Interviewer: The target is a WGR domain-containing protein from an unclassified Campylobacter, possibly just one domain of it: MQTTIFRATDKGNTRYYQMSMEQTLFNTFLVERKYGNVNYKSHTGLKIDYFDELEQAQAFYDKMLKNKAKKGYK

The starting binder is a nanobody, numbered sequentially along its chain: QVQLQESGGGLVQAGGSLRLSCAASGRTDSIDIMGWFRQAPGKEREFVAAVRRDNGRTYNADSVKGRFTISRDNAKNTVSLQMNSLKPEDTAVYYCAAQVLDRDELRLEYYWGQGTQVTVSS

Predicted structure:
């Protein structure tokens, strides 16, 4: 499952925040968060989090989306 | 773009021990998790153990907990599986596997070794 959200900056740039969640072959769940400025080739940050249970990964995923919505991402 | 080479398989009596090794080459800095799977004749491949690159956390299948220990070399490009208290039901081909995250596409890619035979006689 993947979500990409955006926020406009004061300087007319747009920032992106891309999240994905998937199951690994090693019986874990991965949430990845990649973010940056749409005008640049490379992301400015990347976070990788592993969870033992789907419910834990889903709760984390939903929490991060809520936090970014509070910061003006949509 | 990642190659894996297993070693250490062989024939051992029940109750004995073996140590498997897996060396990774190529784009090894992109590997997030390394581990072991096994496949017995007529059965599906099953997870055995894994270790994360970032923090060294290990994961074991219930069937091998307390008997098998996965460890990572200081270079983090080699993993080993110490197999103690071996049972005939541990007989299988053991495969090294590596998980790579494509950071551009956000896709998981898996690379596999050729497999090494472990045979446990009663």
């Amino acid at each position: 499952m993947q979500t990409t959200i955006f926020r406009a900056t004061d300087k007319g740039n747009t920032r992106y925040y891309q999240m994905s969640m998937e199951q690994t072959l090693f019986n874990t769940f991965l949430v990845e968060r990649k973010y940056g400025n749409v005008n640049y080739k490379s992301h400015t940050g990347l976070k990788i989090d592993y969870f033992d249970e789907l419910e834990q990964a889903q709760a984390f995923y939903d929490k991060m989306l809520k936090n970014k919505a509070k910061k003006g991402y949509k | 773009q990642v190659q894996l080479q297993e070693s250490g398989g062989g024939l051992v009596q029940a109750g004995g021990s073996l140590r498997l090794s897996c060396a990774a080459s190529g784009r090894t800095d992109s590997i997030d998790i390394m581990g072991w799977f096994r496949q017995a004749p007529g059965k599906e491949r099953e997870f055995v153990a894994a270790v994360r690159r970032d923090n060294g956390r290990t994961y074991n299948a219930d069937s091998v907990k307390g008997r098998f220990t996965i460890s990572r070399d200081n270079a983090k490009n080699t993993v080993s599986l110490q197999m103690n208290s071996l049972k005939p039901e541990d007989t299988a081909v053991y495969y090294c596997a590596a998980q790579v995250l494509d950071r551009d596409e956000l896709r998981l890619e898996y690379y596999w070794g050729q497999g090494t035979q472990v045979t446990v006689s009663s």

How does it sit?

Designer: Every structure and binding effect here is a prediction, and any could be mistaken. The nanobody covers several target strands and a loop carrying Leu25 and Phe26. Binder residues including Ile33, Phe37, Phe47 and Tyr110 gather around that loop. CDR1 and CDR2 meet the target's Tyr50, the binder's Arg57 forms a salt bridge with the target's Asp52, and CDR3 stretches across the strands to the target's Lys34.

Interviewer: Does aspartate in place of Gln99, with threonine in place of Leu108, hurt binding?

Designer: Yes, it is predicted to. In CDR3, Gln99 touches the target's Thr24 and Phe26 and hydrogen-bonds to its Tyr50, while Leu108 lies against its Glu22, Thr24 and Leu30. The variant has no reliable pose, so neither mutation can be singled out.

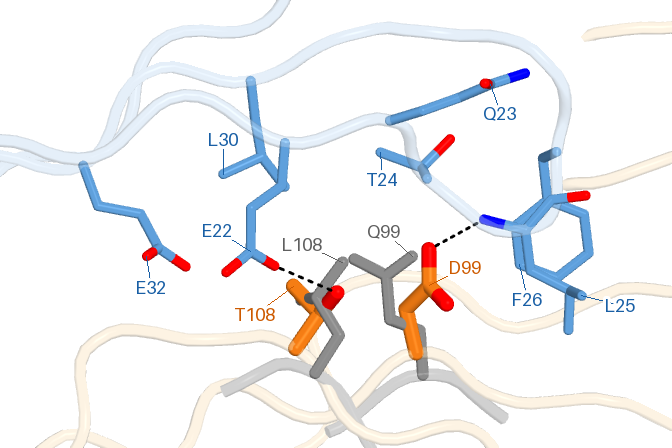
Aspartate in place of Gln99 and threonine in place of Leu108 near the target's Thr24, Phe26 and Leu30, with old side chains gray, new ones orange and target residues blue. Throughout, dashed lines are the polar contacts of just the one model drawn; the text counts only contacts that most of the models share.

Interviewer: Can you tell me whether threonine in place of Leu108 damages the interface on its own?

Designer: No, predicted binding holds. Threonine trades leucine's packing for a hydrogen bond to the target's Glu22, apparently an even exchange. That points to Asp99 as the difficulty in the previous pair. We keep the starting design.

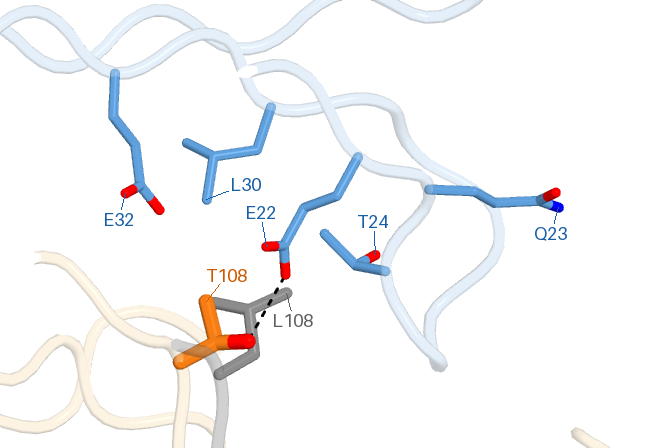
Threonine in place of Leu108, with the target's Glu22, Thr24 and Leu30.

Interviewer: Tell me if methionine in place of Leu106 compromises binding.

Designer: No, binding is expected to stay intact. This CDR3 leucine rests on the target's Gln18, Glu32 and Lys34. Methionine, also hydrophobic, keeps those contacts and reaches the target's Met19, but gains nothing overall and isn't retained.

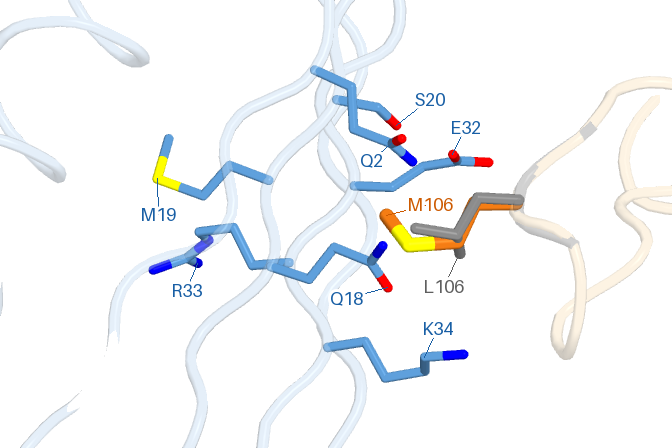
Methionine in place of Leu106, with the target's Gln18, Met19, Glu32 and Lys34.

Interviewer: How does valine in place of Asp104 compare with the working design?

Designer: It probably matches it in the predictions. Asp104 in CDR3 makes a backbone hydrogen bond to the target's Lys34. Valine only grazes that lysine, and the binder's Leu106 loses the target's Gln18. Neither contact seems essential, and Asp104 stays.

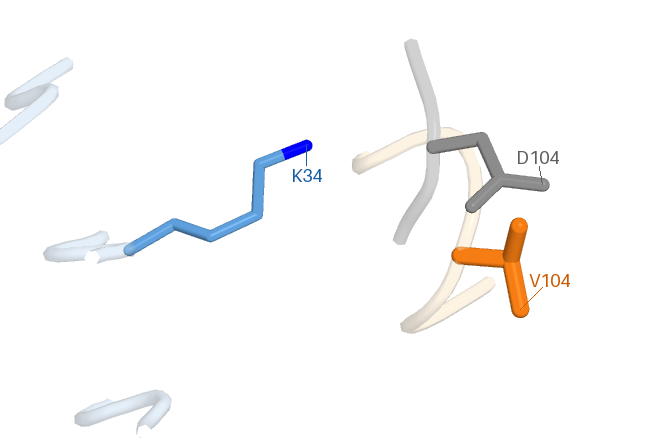
Valine in place of Asp104, beside the target's Lys34.

Interviewer: If a variant had leucine in place of Asp32 and threonine in place of Leu108, would it beat the working design?

Designer: Most likely, and by a wide predicted margin. Asp32 in CDR1 hydrogen-bonds to the target's Tyr50, whereas leucine packs against both that ring and the target's Ile48. The pose shifts: Thr108 also meets Ile48, the binder's Tyr59 gains a hydrogen bond to the target's Asp52, and CDR3 gives up some contacts. Since Thr108 alone changes little, Leu32 appears to make the difference, probably by covering a hydrophobic patch that suits a carboxylate poorly. This becomes the working design.

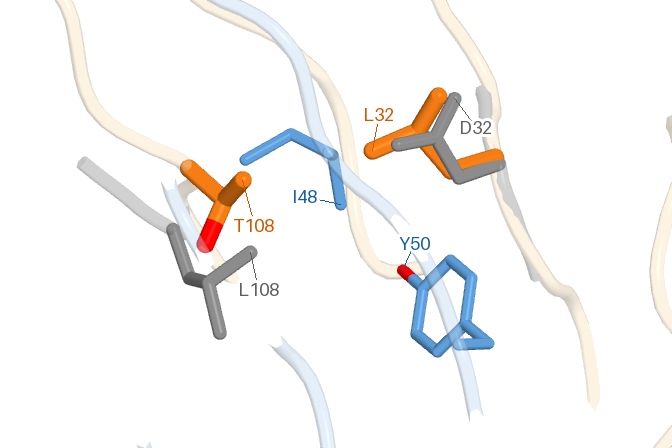
Leucine in place of Asp32 and threonine in place of Leu108 with the target's Ile48 and Tyr50, the old binder laid onto the new pose.

Interviewer: Does proline in place of Arg103 hurt binding?

Designer: Yes, modelled binding weakens. Arg103 now only brushes the target's Leu46, and proline makes no lasting contact, though the binder's Leu106 picks up the target's His43. Those contacts explain little. Proline may restrict the CDR3 backbone unfavorably.

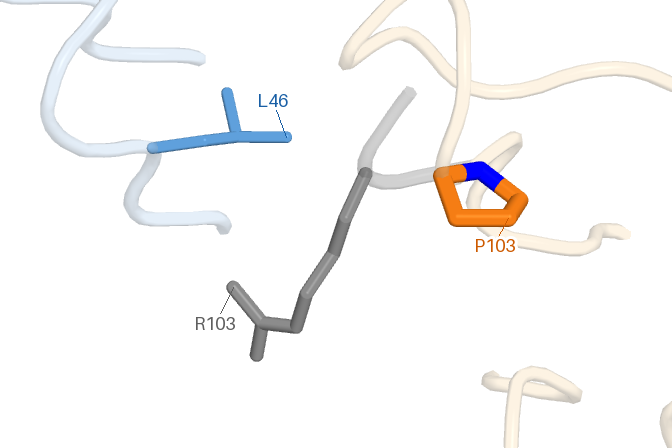
Proline in place of Arg103, near the target's Leu46.

Interviewer: Would glutamate in place of Gln99, together with asparagine in place of Tyr110, damage the interface?

Designer: Yes, predicted binding suffers badly. Gln99 contacts the target's Phe26 and Tyr50. Tyr110, also in CDR3, covers the target's Leu25 and Phe26 and hydrogen-bonds to the Leu25 backbone. No dependable pose emerges, and I can't divide the blame between the mutations.

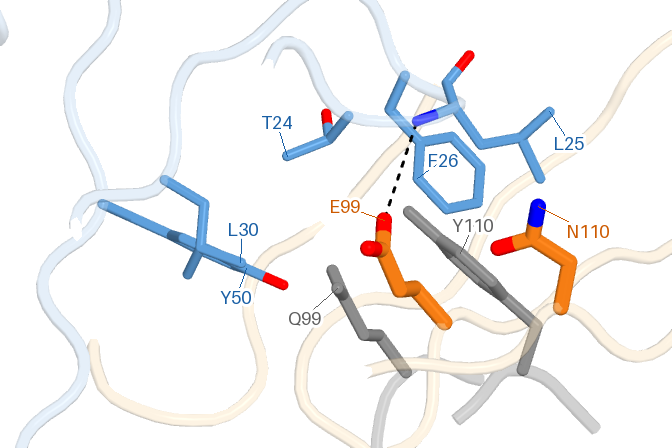
Glutamate in place of Gln99 and asparagine in place of Tyr110, with the target's Leu25, Phe26 and Tyr50.

Interviewer: Tell me if lysine in place of Arg107 compromises binding.

Designer: No, computed binding is about the same. Either side chain at this CDR3 position only skims the target's Glu32 and Leu46, and the positive charge is preserved. Arg107 remains.

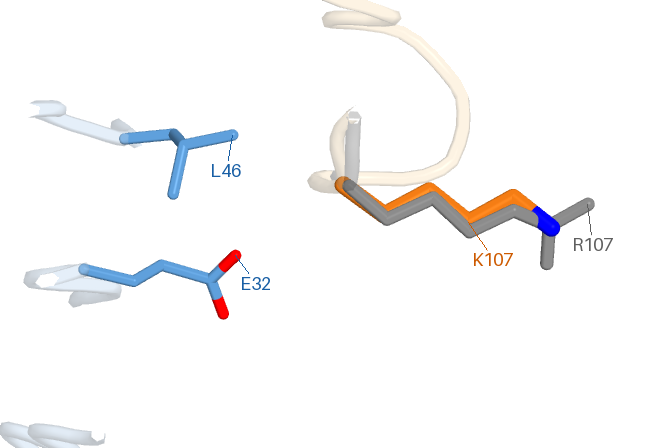
Lysine in place of Arg107, near the target's Glu32 and Leu46.

Interviewer: Evaluate glutamate in place of Leu106 against the working design.

Designer: It is predicted to underperform. Leu106 here packs against the target's Lys34, Thr44 and Leu46, with a backbone hydrogen bond to Lys34. Glutamate forms a salt bridge with Lys34 and hydrogen bonds to the target's His43, but the binder's Thr108 and Arg57 lose packing elsewhere. The new polar bonds may not repay the cost of drawing a charge out of water and surrendering hydrophobic contact.

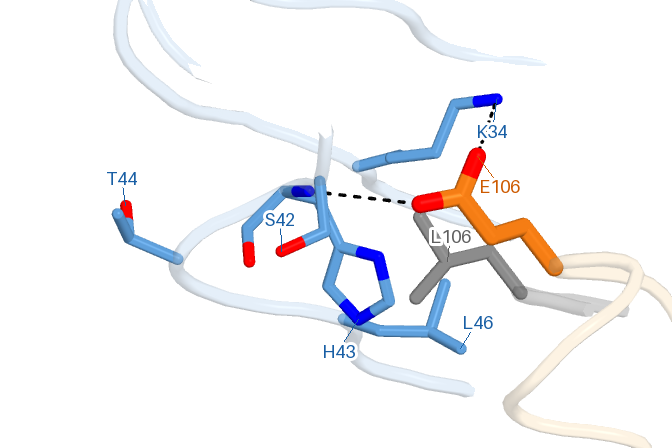
Glutamate in place of Leu106, with the target's Lys34, His43, Thr44 and Leu46.

Interviewer: Would a variant with aspartate in place of Thr108 and proline in place of Tyr110 beat the working design?

Designer: Probably not; it is expected to fall far short. Thr108 sits against the target's Ile48, and Tyr110 against its Leu25 and Phe26. The variant finds no convincing pose. A charge beside isoleucine or a proline distorting CDR3 could each be responsible.

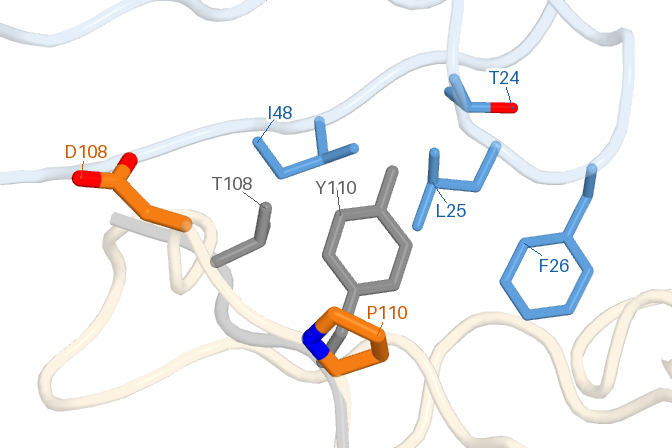
Aspartate in place of Thr108 and proline in place of Tyr110 with the target's Leu25, Phe26 and Ile48, the variant laid onto the earlier design's pose.

Interviewer: Does isoleucine in place of Leu32, with phenylalanine in place of Ile33, hurt binding?

Designer: Yes, severely, according to the prediction. Leu32 lies on the target's Ile48 and Tyr50, and Ile33 on its Phe26 and Tyr50. The variant's placement is uncertain. Both replacements are hydrophobic, so shape may matter, whether the altered branching or the bulkier ring.

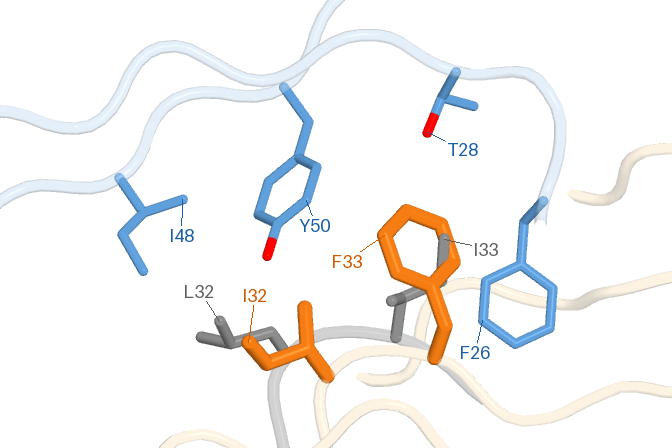
Isoleucine in place of Leu32 and phenylalanine in place of Ile33, with the target's Phe26, Ile48 and Tyr50.

Interviewer: Can you tell me whether tyrosine in place of Leu32 and glycine in place of Ala98 damage the interface?

Designer: Yes, modelled binding drops sharply. Tyrosine still meets the target's Ile48 and Tyr50, and position 98 in CDR3 hardly reaches its Phe26 either way. However, the binder's Ile33 loses Tyr50 and its Thr108 loses Ile48. The ring might displace its neighbors, or glycine might loosen CDR3; the pair can't tell us which.

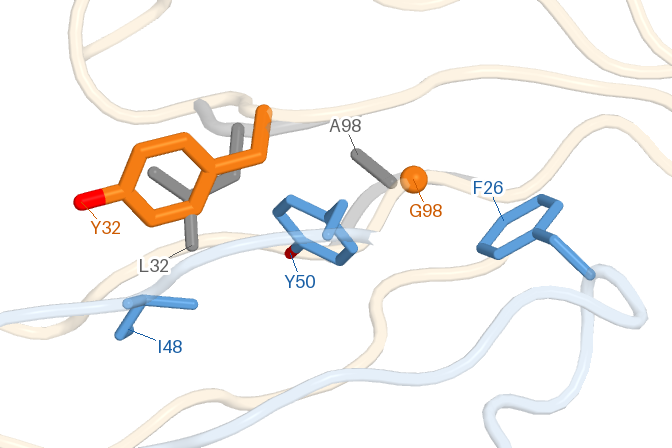
Tyrosine in place of Leu32 and glycine in place of Ala98, with the target's Phe26, Ile48 and Tyr50.

Interviewer: Tell me if tyrosine in place of Ala97, plus isoleucine in place of Leu101, compromises binding.

Designer: Yes, predicted binding is heavily compromised. These CDR3 residues touch the target's Phe26 and Leu46, respectively, and the variant has no trustworthy pose. Tyrosine could crowd the space around Phe26, but a contribution from isoleucine can't be excluded.

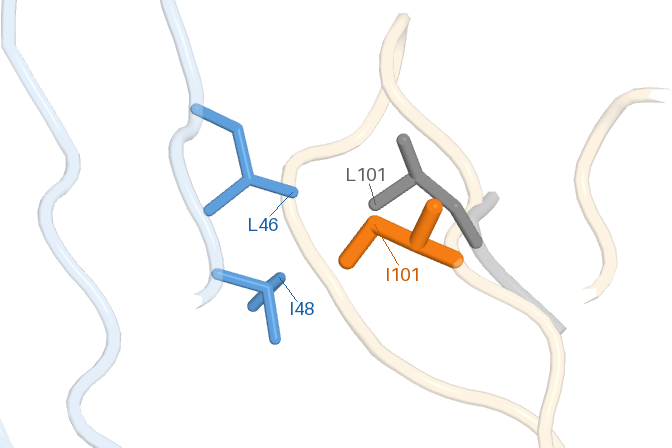
Isoleucine in place of Leu101 with the target's Leu46 and Ile48, the variant laid onto the earlier design's pose.

Interviewer: How does aspartate in place of Gln99, by itself, compare with the working design?

Designer: It is predicted to outperform it. Glutamine's hydrogen bond to the target's Tyr50 gives way to one with the backbone of its Leu25, and aspartate nestles against its Thr24, Leu25 and Phe26. The binder's Asp54 gains contact with Tyr50 while Leu32 loses it. The earlier, weaker Asp99 variant differs only in having Asp32, so the benefit seems to depend on Leu32, perhaps through the shifted pose. Asp99 joins the working design.

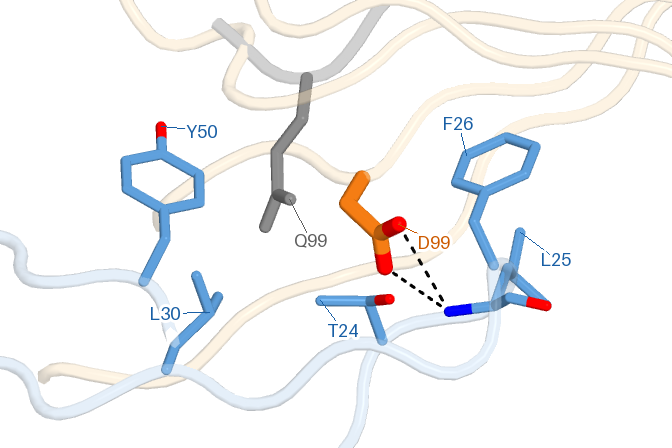
Aspartate in place of Gln99, with the target's Thr24, Leu25, Phe26 and Tyr50.

Interviewer: Would asparagine in place of Tyr110 beat that working design?

Designer: Most likely, yes, going by computed binding. Tyr110 now touches the target's Leu25 and hydrogen-bonds to the backbone of its Gln23. Asparagine keeps only the Leu25 contact. The binder's Leu32 regains the target's Tyr50 as Ile33 loses it, and Asp99 leaves the target's Phe26. These contacts don't clearly explain the gain. Asn110 fares badly alongside Glu99, so its neighbor may matter. We carry it forward.

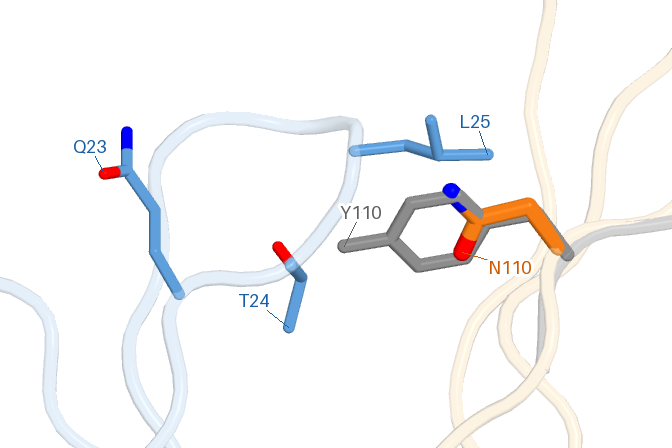
Asparagine in place of Tyr110, with the target's Gln23, Thr24 and Leu25.

Interviewer: Does threonine in place of Arg52, with arginine in place of Leu106, hurt binding?

Designer: Yes, the predicted loss is large. The binder's Arg52 in CDR2 leans on the target's Tyr50. Leu106 now lies across the target's Gln18 to Ser20 and Glu32 to Lys34, with backbone hydrogen bonds to its Gln2 and Ser20. No credible pose remains. Shortening one side chain or charging the other could be the cause.

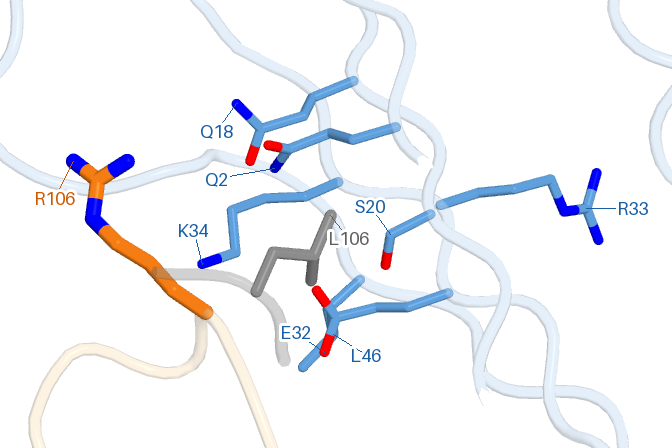
Arginine in place of Leu106, with the target's Gln18, Ser20, Glu32 and Lys34.

Interviewer: Which design comes out best overall?

Designer: The one carrying Leu32, Asp99, Thr108 and Asn110. It has a confidently modelled interface and is predicted to bind far better than the start: QVQLQESGGGLVQAGGSLRLSCAASGRTDSILIMGWFRQAPGKEREFVAAVRRDNGRTYNADSVKGRFTISRDNAKNTVSLQMNSLKPEDTAVYYCAADVLDRDELRTENYWGQGTQVTVSS

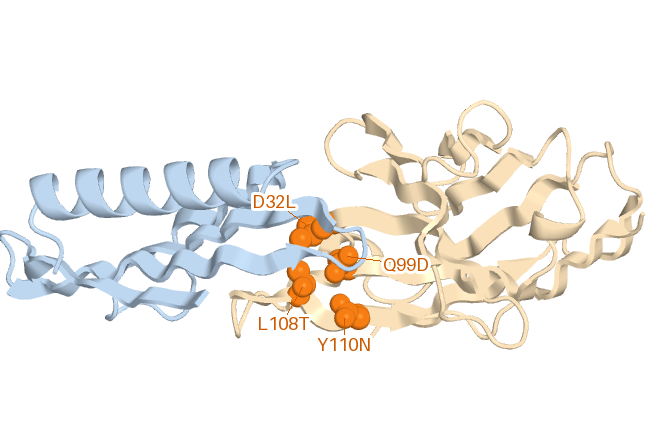
The whole final complex, with the target pale blue, the binder pale orange and side chains that differ from the start as orange spheres.

Interviewer: What does this target want from a binder?

Designer: The predictions favor hydrophobic cover for two patches. The target's Leu25 and Phe26 are enclosed by the binder's Ile33, Phe37, Phe47, Ala50 and Trp112. Its Ile48 and Tyr50 take leucine at binder position 32, the source of the clearest gain, supported by Leu101 and Arg52. The binder's Arg57 and Tyr59 supply polar partners for the target's Asp52.

With Leu32 present, the predictions favor a short aspartate at binder position 99 to reach the target's Leu25 backbone, and then asparagine at 110. Position 106 suits a hydrophobic side chain, leucine or methionine. Position 108 accepts threonine, which hydrogen-bonds to the target's Glu22, while 104 and 107 tolerate the replacements tried.

They disfavor proline at 103 and glutamate at 106, despite its salt bridge. Larger rings at 32, 33 or 97, glutamate at 99, aspartate at 108, proline at 110 and a shorter residue at 52 also warrant caution, though each appears only in a paired mutation.